# Side-chain swaps in a minibinder against ribosomal protein uL13

The surface covered by this binder combines helices, a short stretch of strand and several loops, with hydrophobic side chains lying among lysines and arginines. It belongs to large ribosomal subunit protein uL13 from the DPANN group of archaea.

Target sequence: MKPEKVDLVIDAKNATLGRLASYSAKRALMGKTIAIVNCNEALVVGKPKMIINEYKETRQRGGASLHGPFFPKSPERIVKRTIRGMLSYKQARGKEAFRRIKCYNEIPDEYKDAKRLAAGKEKSGKTIKLANLSKEI

Starting minibinder, 84 residues: MTEKEFEQFLKEGEELIKAGSPDLKENLNDLLEKYGVKGKDAILFFFQLSVMAELYQDGELTDEIKNNMREILREIYEFMIANQ

This is the structural model for those sequences.
Amino acid sequence: MKPEKVDLVIDAKNATLGRLASYSAKRALMGKTIAIVNCNEALVVGKPKMIINEYKETRQRGGASLHGPFFPKSPERIVKRTIRGMLSYKQARGKEAFRRIKCYNEIPDEYKDAKRLAAGKEKSGKTIKLANLSKEI
Amino acid sequence: MTEKEFEQFLKEGEELIKAGSPDLKENLNDLLEKYGVKGKDAILFFFQLSVMAELYQDGELTDEIKNNMREILREIYEFMIANQ
């Protein structure tokens, strides 16, 4: 799937997922078409203490998702799913806004020279990259 | 986790978010432990509740968005019980 021409390129790097999604949804509701790049580098706020203790079971469940999970695992799909929660998706306005947003784990070549907007300030404190969370789910 | 426990879990999670304590993340982890939620499921619930909290703090958590987020949390719950 080739990237479409867009009004805004938003950089997910160092943005927490909630703020990334809120920022993007607001612009999409205004009518902007949006490419969100570097979704691998988006941040999740939290302390995943239990993740390390459960890692041994993760080996065992490598085949547990025979049908694939209904919840998306890849970072760009997680970002897009979170944005869907910000929009009145069942209404035409929210549905149209949702269609204006495309998410990418890295930066497609078409956008490598584009001006990129930061979705928020780097947050100090306890965060993990969405790509690392994705590996655990 | 039973259906009734899930509904109580949601109520408690929303109450923690509304309280706005600086310890919210610790309180959400404690909530997950209280209901015996482990592994991937705990990560998914924690993630979604953290997003709701960010939206609430920014004044962006309307009733409609809250209902959309509850649907996501139910999907996680249904996945969890299907894979016990």

All structures and effects on binding described here were computed, not measured. Each trial made one swap in the running best and was compared with it.

## Trial 1: p.Lys25Tyr

The sequence containing p.Lys25Tyr was predicted to bind the target far more tightly. In binder helix 2, the lysine had rested against target Val45, whereas the tyrosine covered both Val45 and Gly46. A flat ring probably suited the exposed backbone at a glycine better than a flexible, charged chain did. Binder Ser50 also gained a hydrogen bond to the Val45 backbone. This design became the running best.

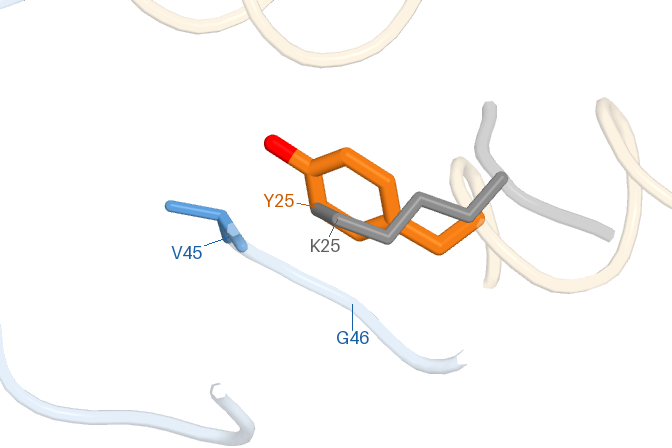
The p.Lys25Tyr swap beside target Val45 and Gly46, with the old side chain gray, the new one orange and target residues blue. Only one of the repeated predictions is pictured each time, with dashes for its possible hydrogen bonds; some don't hold up in repeat predictions, and the text doesn't count them.

## Trial 2: p.Glu71Tyr

In the model, p.Glu71Tyr seemed to hurt binding. The glutamate in binder helix 4 had formed a salt bridge with target Lys90. Tyrosine still lay against that lysine and hydrogen-bonded to it, but the binder shifted and its Ile43 lost touch with target Glu136 and Ile137. A neutral hydroxyl was probably a poor substitute for the charge, and Glu71 stayed.

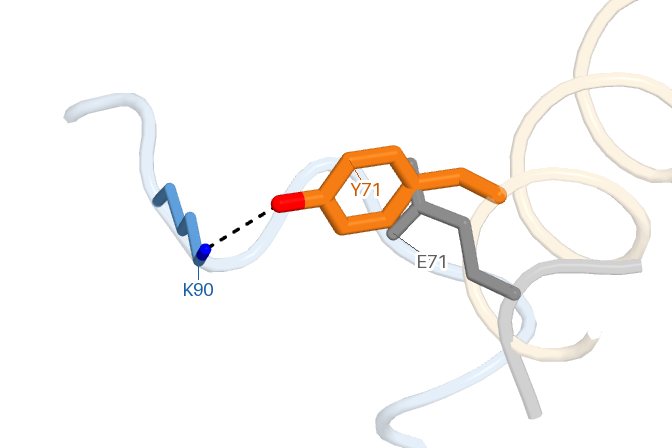
The p.Glu71Tyr swap beside target Lys90.

## Trial 3: p.Asn68Thr

By the calculation, p.Asn68Thr appeared to compromise binding. From binder helix 4, the asparagine had hydrogen-bonded to the backbone of target Gly85 and Leu87. Threonine held on to Gly85 but lost Leu87, suggesting that its shorter polar arm could not span this stretch of main chain. The swap was dropped.

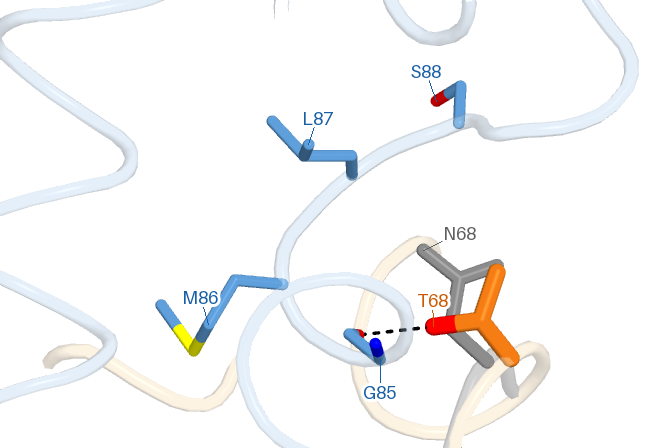
The p.Asn68Thr swap with target Gly85, Met86, Leu87 and Ser88.

## Trial 4: p.Phe79Ile

With p.Phe79Ile, the binder was predicted to hold the target about as tightly as before. Both side chains, projecting from binder helix 4, sat against the target loop at Pro69, Phe70 and Phe71. This patch apparently accepted a branched hydrophobic residue as readily as a ring. The running best kept Phe79.

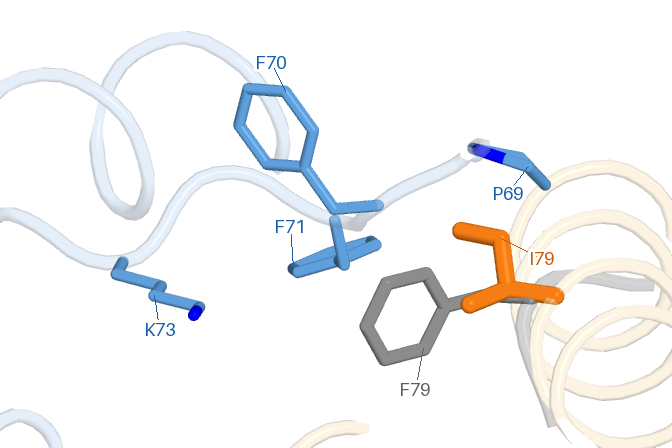
The p.Phe79Ile swap with target Pro69, Phe70, Phe71 and Lys73.

## Trial 5: p.Glu78Asn

The modelled effect of p.Glu78Asn seemed neutral. The glutamate in binder helix 4 had no consistent partner on the target, while asparagine touched target Pro69. A small polar group against proline presumably buried too little surface to matter, and the swap was not kept.

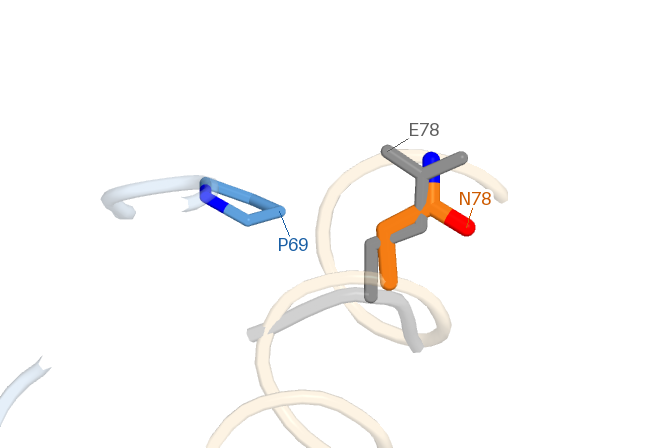
The p.Glu78Asn swap beside target Pro69.

## Trial 6: p.Ile72Asp

As computed, p.Ile72Asp appeared to leave binding about the same. In binder helix 4, isoleucine had leaned on target Phe71 and Arg81; aspartate instead formed salt bridges with target Arg81 and Arg84. Placing a charge in an interface usually carries a desolvation cost, and these arginines may have repaid both that and the lost packing. Ile72 remained.

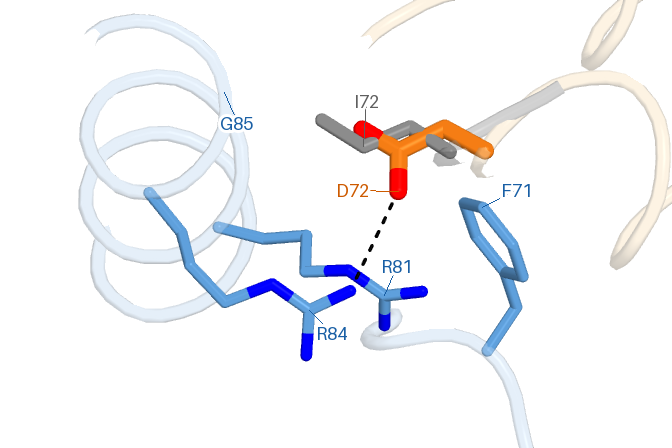
The p.Ile72Asp swap with target Phe71, Arg81, Arg84 and Gly85.

## Trial 7: p.Glu64Arg

The sequence carrying p.Glu64Arg had essentially unchanged predicted affinity. The glutamate in binder helix 4 had hydrogen-bonded to target Ser88, and arginine simply lay against that serine. Tolerance of a charge reversal suggested that neither the charge nor the hydrogen bond contributed much. The running best was unchanged.

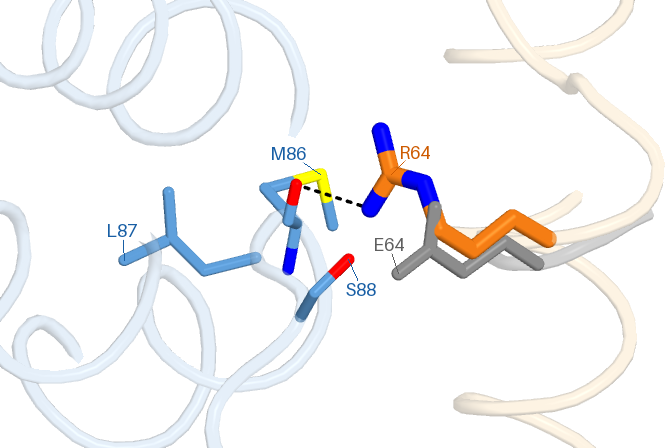
The p.Glu64Arg swap with target Met86, Leu87 and Ser88.

## Trial 8: p.Ala82Phe

In the prediction, p.Ala82Phe seemed neither to help nor to hurt binding. Alanine, near the end of binder helix 4, had made no lasting contact, whereas phenylalanine reached target Pro69. Rings often stack well on proline, but this contact may have been too peripheral to count. Ala82 was retained.

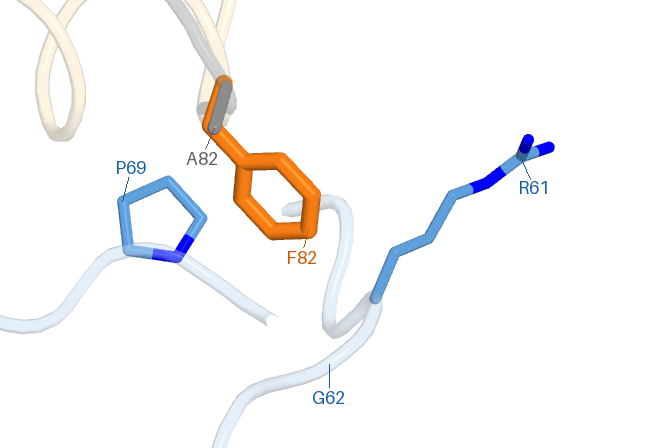
The p.Ala82Phe swap with target Arg61, Gly62 and Pro69.

## Trial 9: p.Glu75Gly

According to the model, p.Glu75Gly appeared to compromise binding severely. The glutamate had tied binder helix 4 to target Arg81 and Arg84 through salt bridges. Glycine offered nothing in their place, and the binder moved, its Lys40 and Ile43 parting from target Ile137. Lost charge pairing was the likely cause, although glycine may also have destabilized the helix. Glu75 stayed.

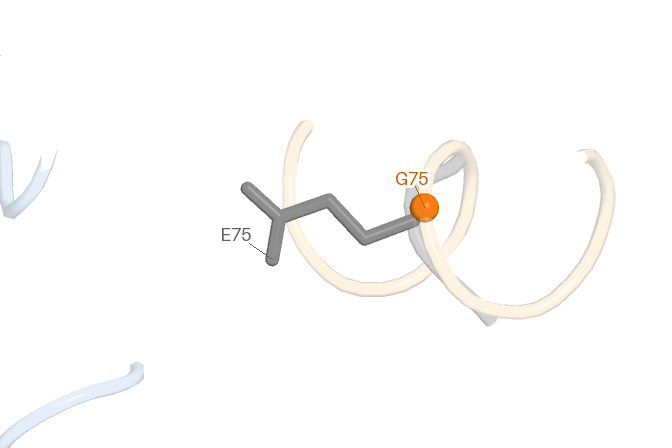
The p.Glu75Gly swap, with the old binder superimposed on the new pose.

## Trial 10: p.Glu54Trp

The design containing p.Glu54Trp was predicted to bind far more loosely. In binder helix 3, glutamate had hydrogen-bonded to target Thr16 and the backbone of Gly18. Tryptophan instead lay against target Leu17, Val44, Tyr55 and Leu133 in an altered pose, and binder Tyr25 lost target Val45. The bulky ring probably both removed a polar anchor and forced the binder out of register. It was not carried forward.

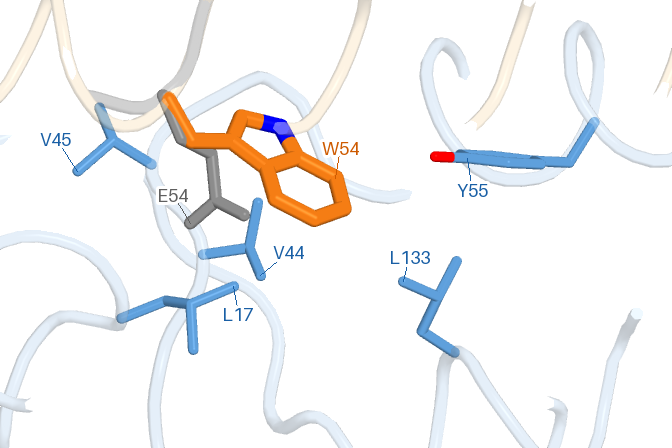
The p.Glu54Trp swap with target Leu17, Val44, Val45, Tyr55 and Leu133, the old binder superimposed on the new pose.

## Trial 11: p.Asp58Tyr

Computationally, p.Asp58Tyr seemed binding-neutral. The aspartate in binder helix 3 had made a salt bridge with target Arg19, and tyrosine rested against the same residue. Arginine can partner either a carboxylate or an aromatic ring, so the exchange may have been roughly even. The running best kept Asp58.

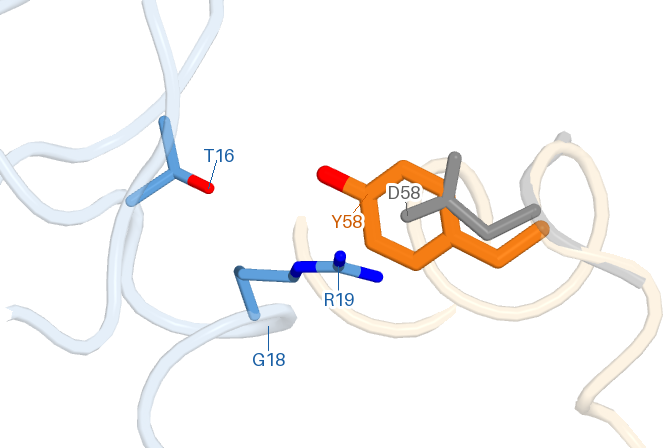
The p.Asp58Tyr swap with target Thr16, Gly18 and Arg19.

## Trial 12: p.Asn29Asp

By the calculation, p.Asn29Asp appeared to be neutral. Asparagine in binder helix 2 had hydrogen-bonded to the backbone of target Lys47 and Lys49 and lain against Pro48 and Lys49. Aspartate gave this up for a contact with target Met50. The contacts did not explain why that cost so little. Asn29 remained.

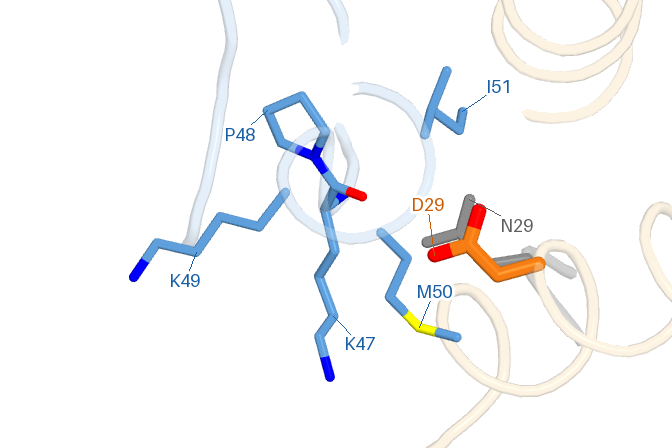
The p.Asn29Asp swap with target Lys47, Pro48, Lys49, Met50 and Ile51.

## Trial 13: p.Asn29Tyr

The sequence with p.Asn29Tyr was expected to bind with about the same tightness. Tyrosine also surrendered the asparagine's backbone hydrogen bonds, but it reached target Met50 and hydrogen-bonded to the target's own Glu54. Together with the aspartate result, this suggested that binder position 29 had several comparable ways to meet the target. The swap was set aside.

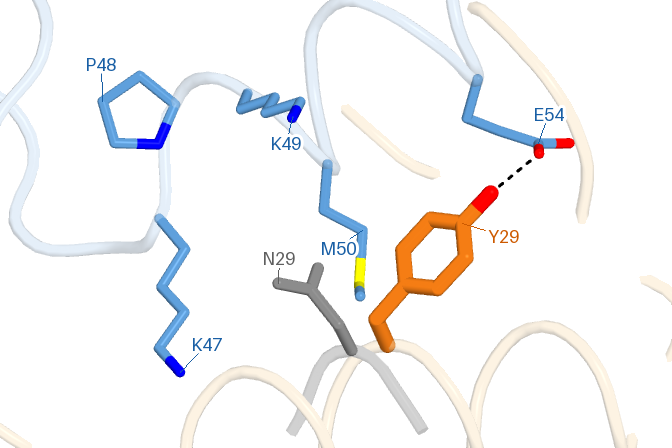
The p.Asn29Tyr swap with target Lys47, Pro48, Lys49, Met50 and Glu54.

## Trial 14: p.Glu64Thr

In the model, p.Glu64Thr seemed to make little difference to binding. Threonine only grazed target Ser88, to which the binder's glutamate had hydrogen-bonded. Acidic, basic and small polar residues had now fared alike at this helix 4 position, so that bond was probably dispensable. Glu64 was left in place.

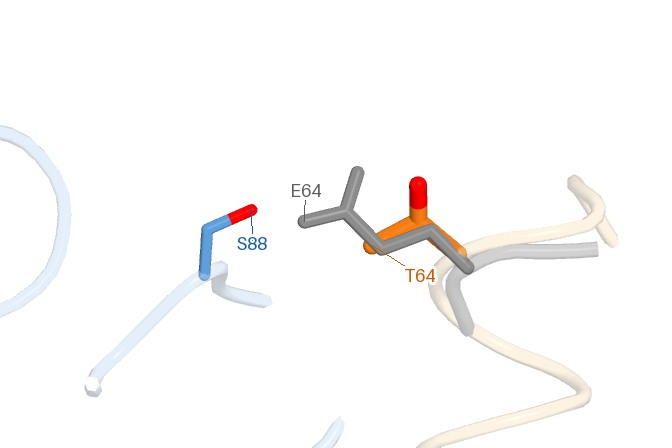
The p.Glu64Thr swap beside target Ser88.

## Trial 15: p.Tyr25Val

As computed, p.Tyr25Val appeared to weaken binding. Valine in binder helix 2 still touched target Gly46 but no longer Val45. Since lysine had reached only Val45, the tyrosine's advantage plausibly came from being broad enough to cover both. Tyr25 stayed in the running best.

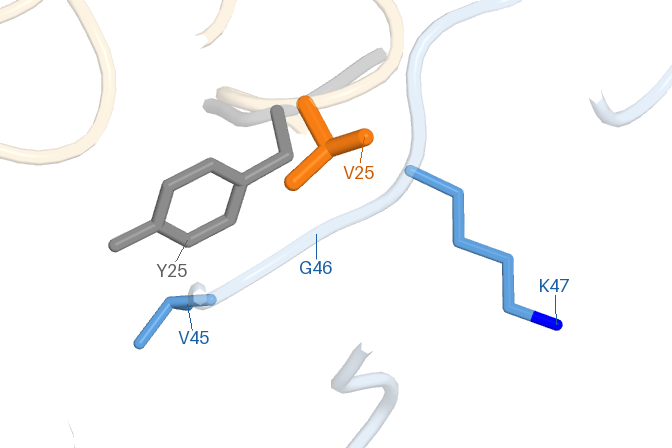
The p.Tyr25Val swap with target Val45, Gly46 and Lys47.

## Trial 16: p.Leu55Val

The sequence containing p.Leu55Val was predicted to bind more tightly. From binder helix 3, valine met target Gly18 and Met86 just as leucine had, so the local contacts did not explain the gain. Binder Phe47 picked up target Phe71, but that had also happened in neutral and poorer variants. The smaller side chain may simply have fitted more comfortably. This became the running best.

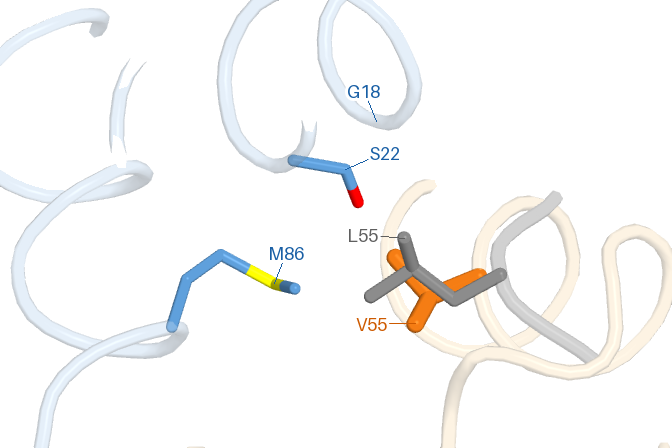
The p.Leu55Val swap with target Gly18, Ser22 and Met86.

## Trial 17: p.Phe47Ile

In the prediction, p.Phe47Ile seemed to help binding. The phenylalanine in binder helix 3 had contacted target Leu17, Phe71, Ile78 and Leu133; isoleucine kept Leu133 and added Val44. Binder Phe46 also reached target Val44, and binder Glu54 gained a salt bridge with target Lys123. Less bulk may have let the helix settle better against the strand. The swap was carried forward.

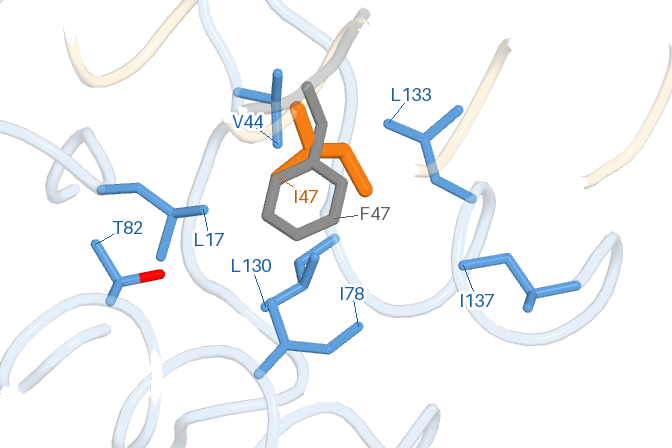
The p.Phe47Ile swap with target Leu17, Val44, Ile78, Thr82, Leu130, Leu133 and Ile137.

## The design with p.Lys25Tyr, p.Phe47Ile and p.Leu55Val

The best design overall combined these three swaps. Its interface was modelled with confidence, and its predicted binding was far better than that of the start.

Final sequence: MTEKEFEQFLKEGEELIKAGSPDLYENLNDLLEKYGVKGKDAILFFIQLSVMAEVYQDGELTDEIKNNMREILREIYEFMIANQ

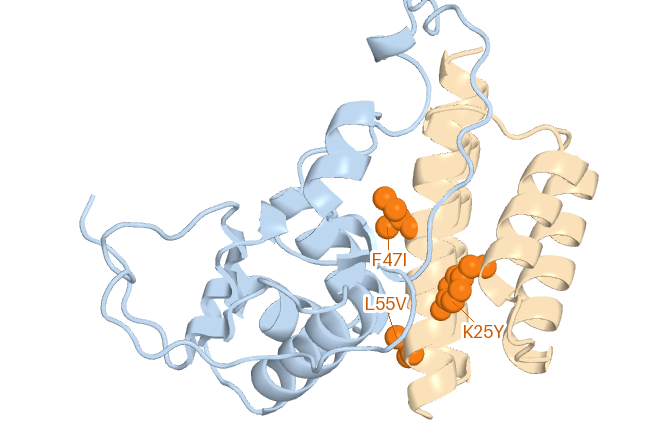
The whole final complex, with the target pale blue, the binder pale orange and the side chains that differ from the start as orange spheres.

## What this target wants from a binder

The predictions favored a broad aromatic side chain at binder position 25, covering target Val45 and Gly46. Along helix 3 they favored compact, branched hydrophobic residues: isoleucine over phenylalanine at 47, facing target Val44 and Leu133, and valine over leucine at 55, facing target Met86.

They also favored keeping particular polar partners: binder Glu54 at target Thr16 and Gly18, binder Asn68 along the target backbone near Leu87, and binder Glu71 and Glu75 opposite target Lys90 and Arg84, respectively. Binder positions 29, 58, 64, 72, 78, 79 and 82 tolerated the swaps tried without gaining from them, so an added contact alone was a poor guide.

The changes most to avoid were a bulky ring at 54 and glycine at 75, both of which removed a glutamate and shifted the modelled pose. Tyrosine at 71, threonine at 68 and valine at 25 carried smaller but clear predicted costs.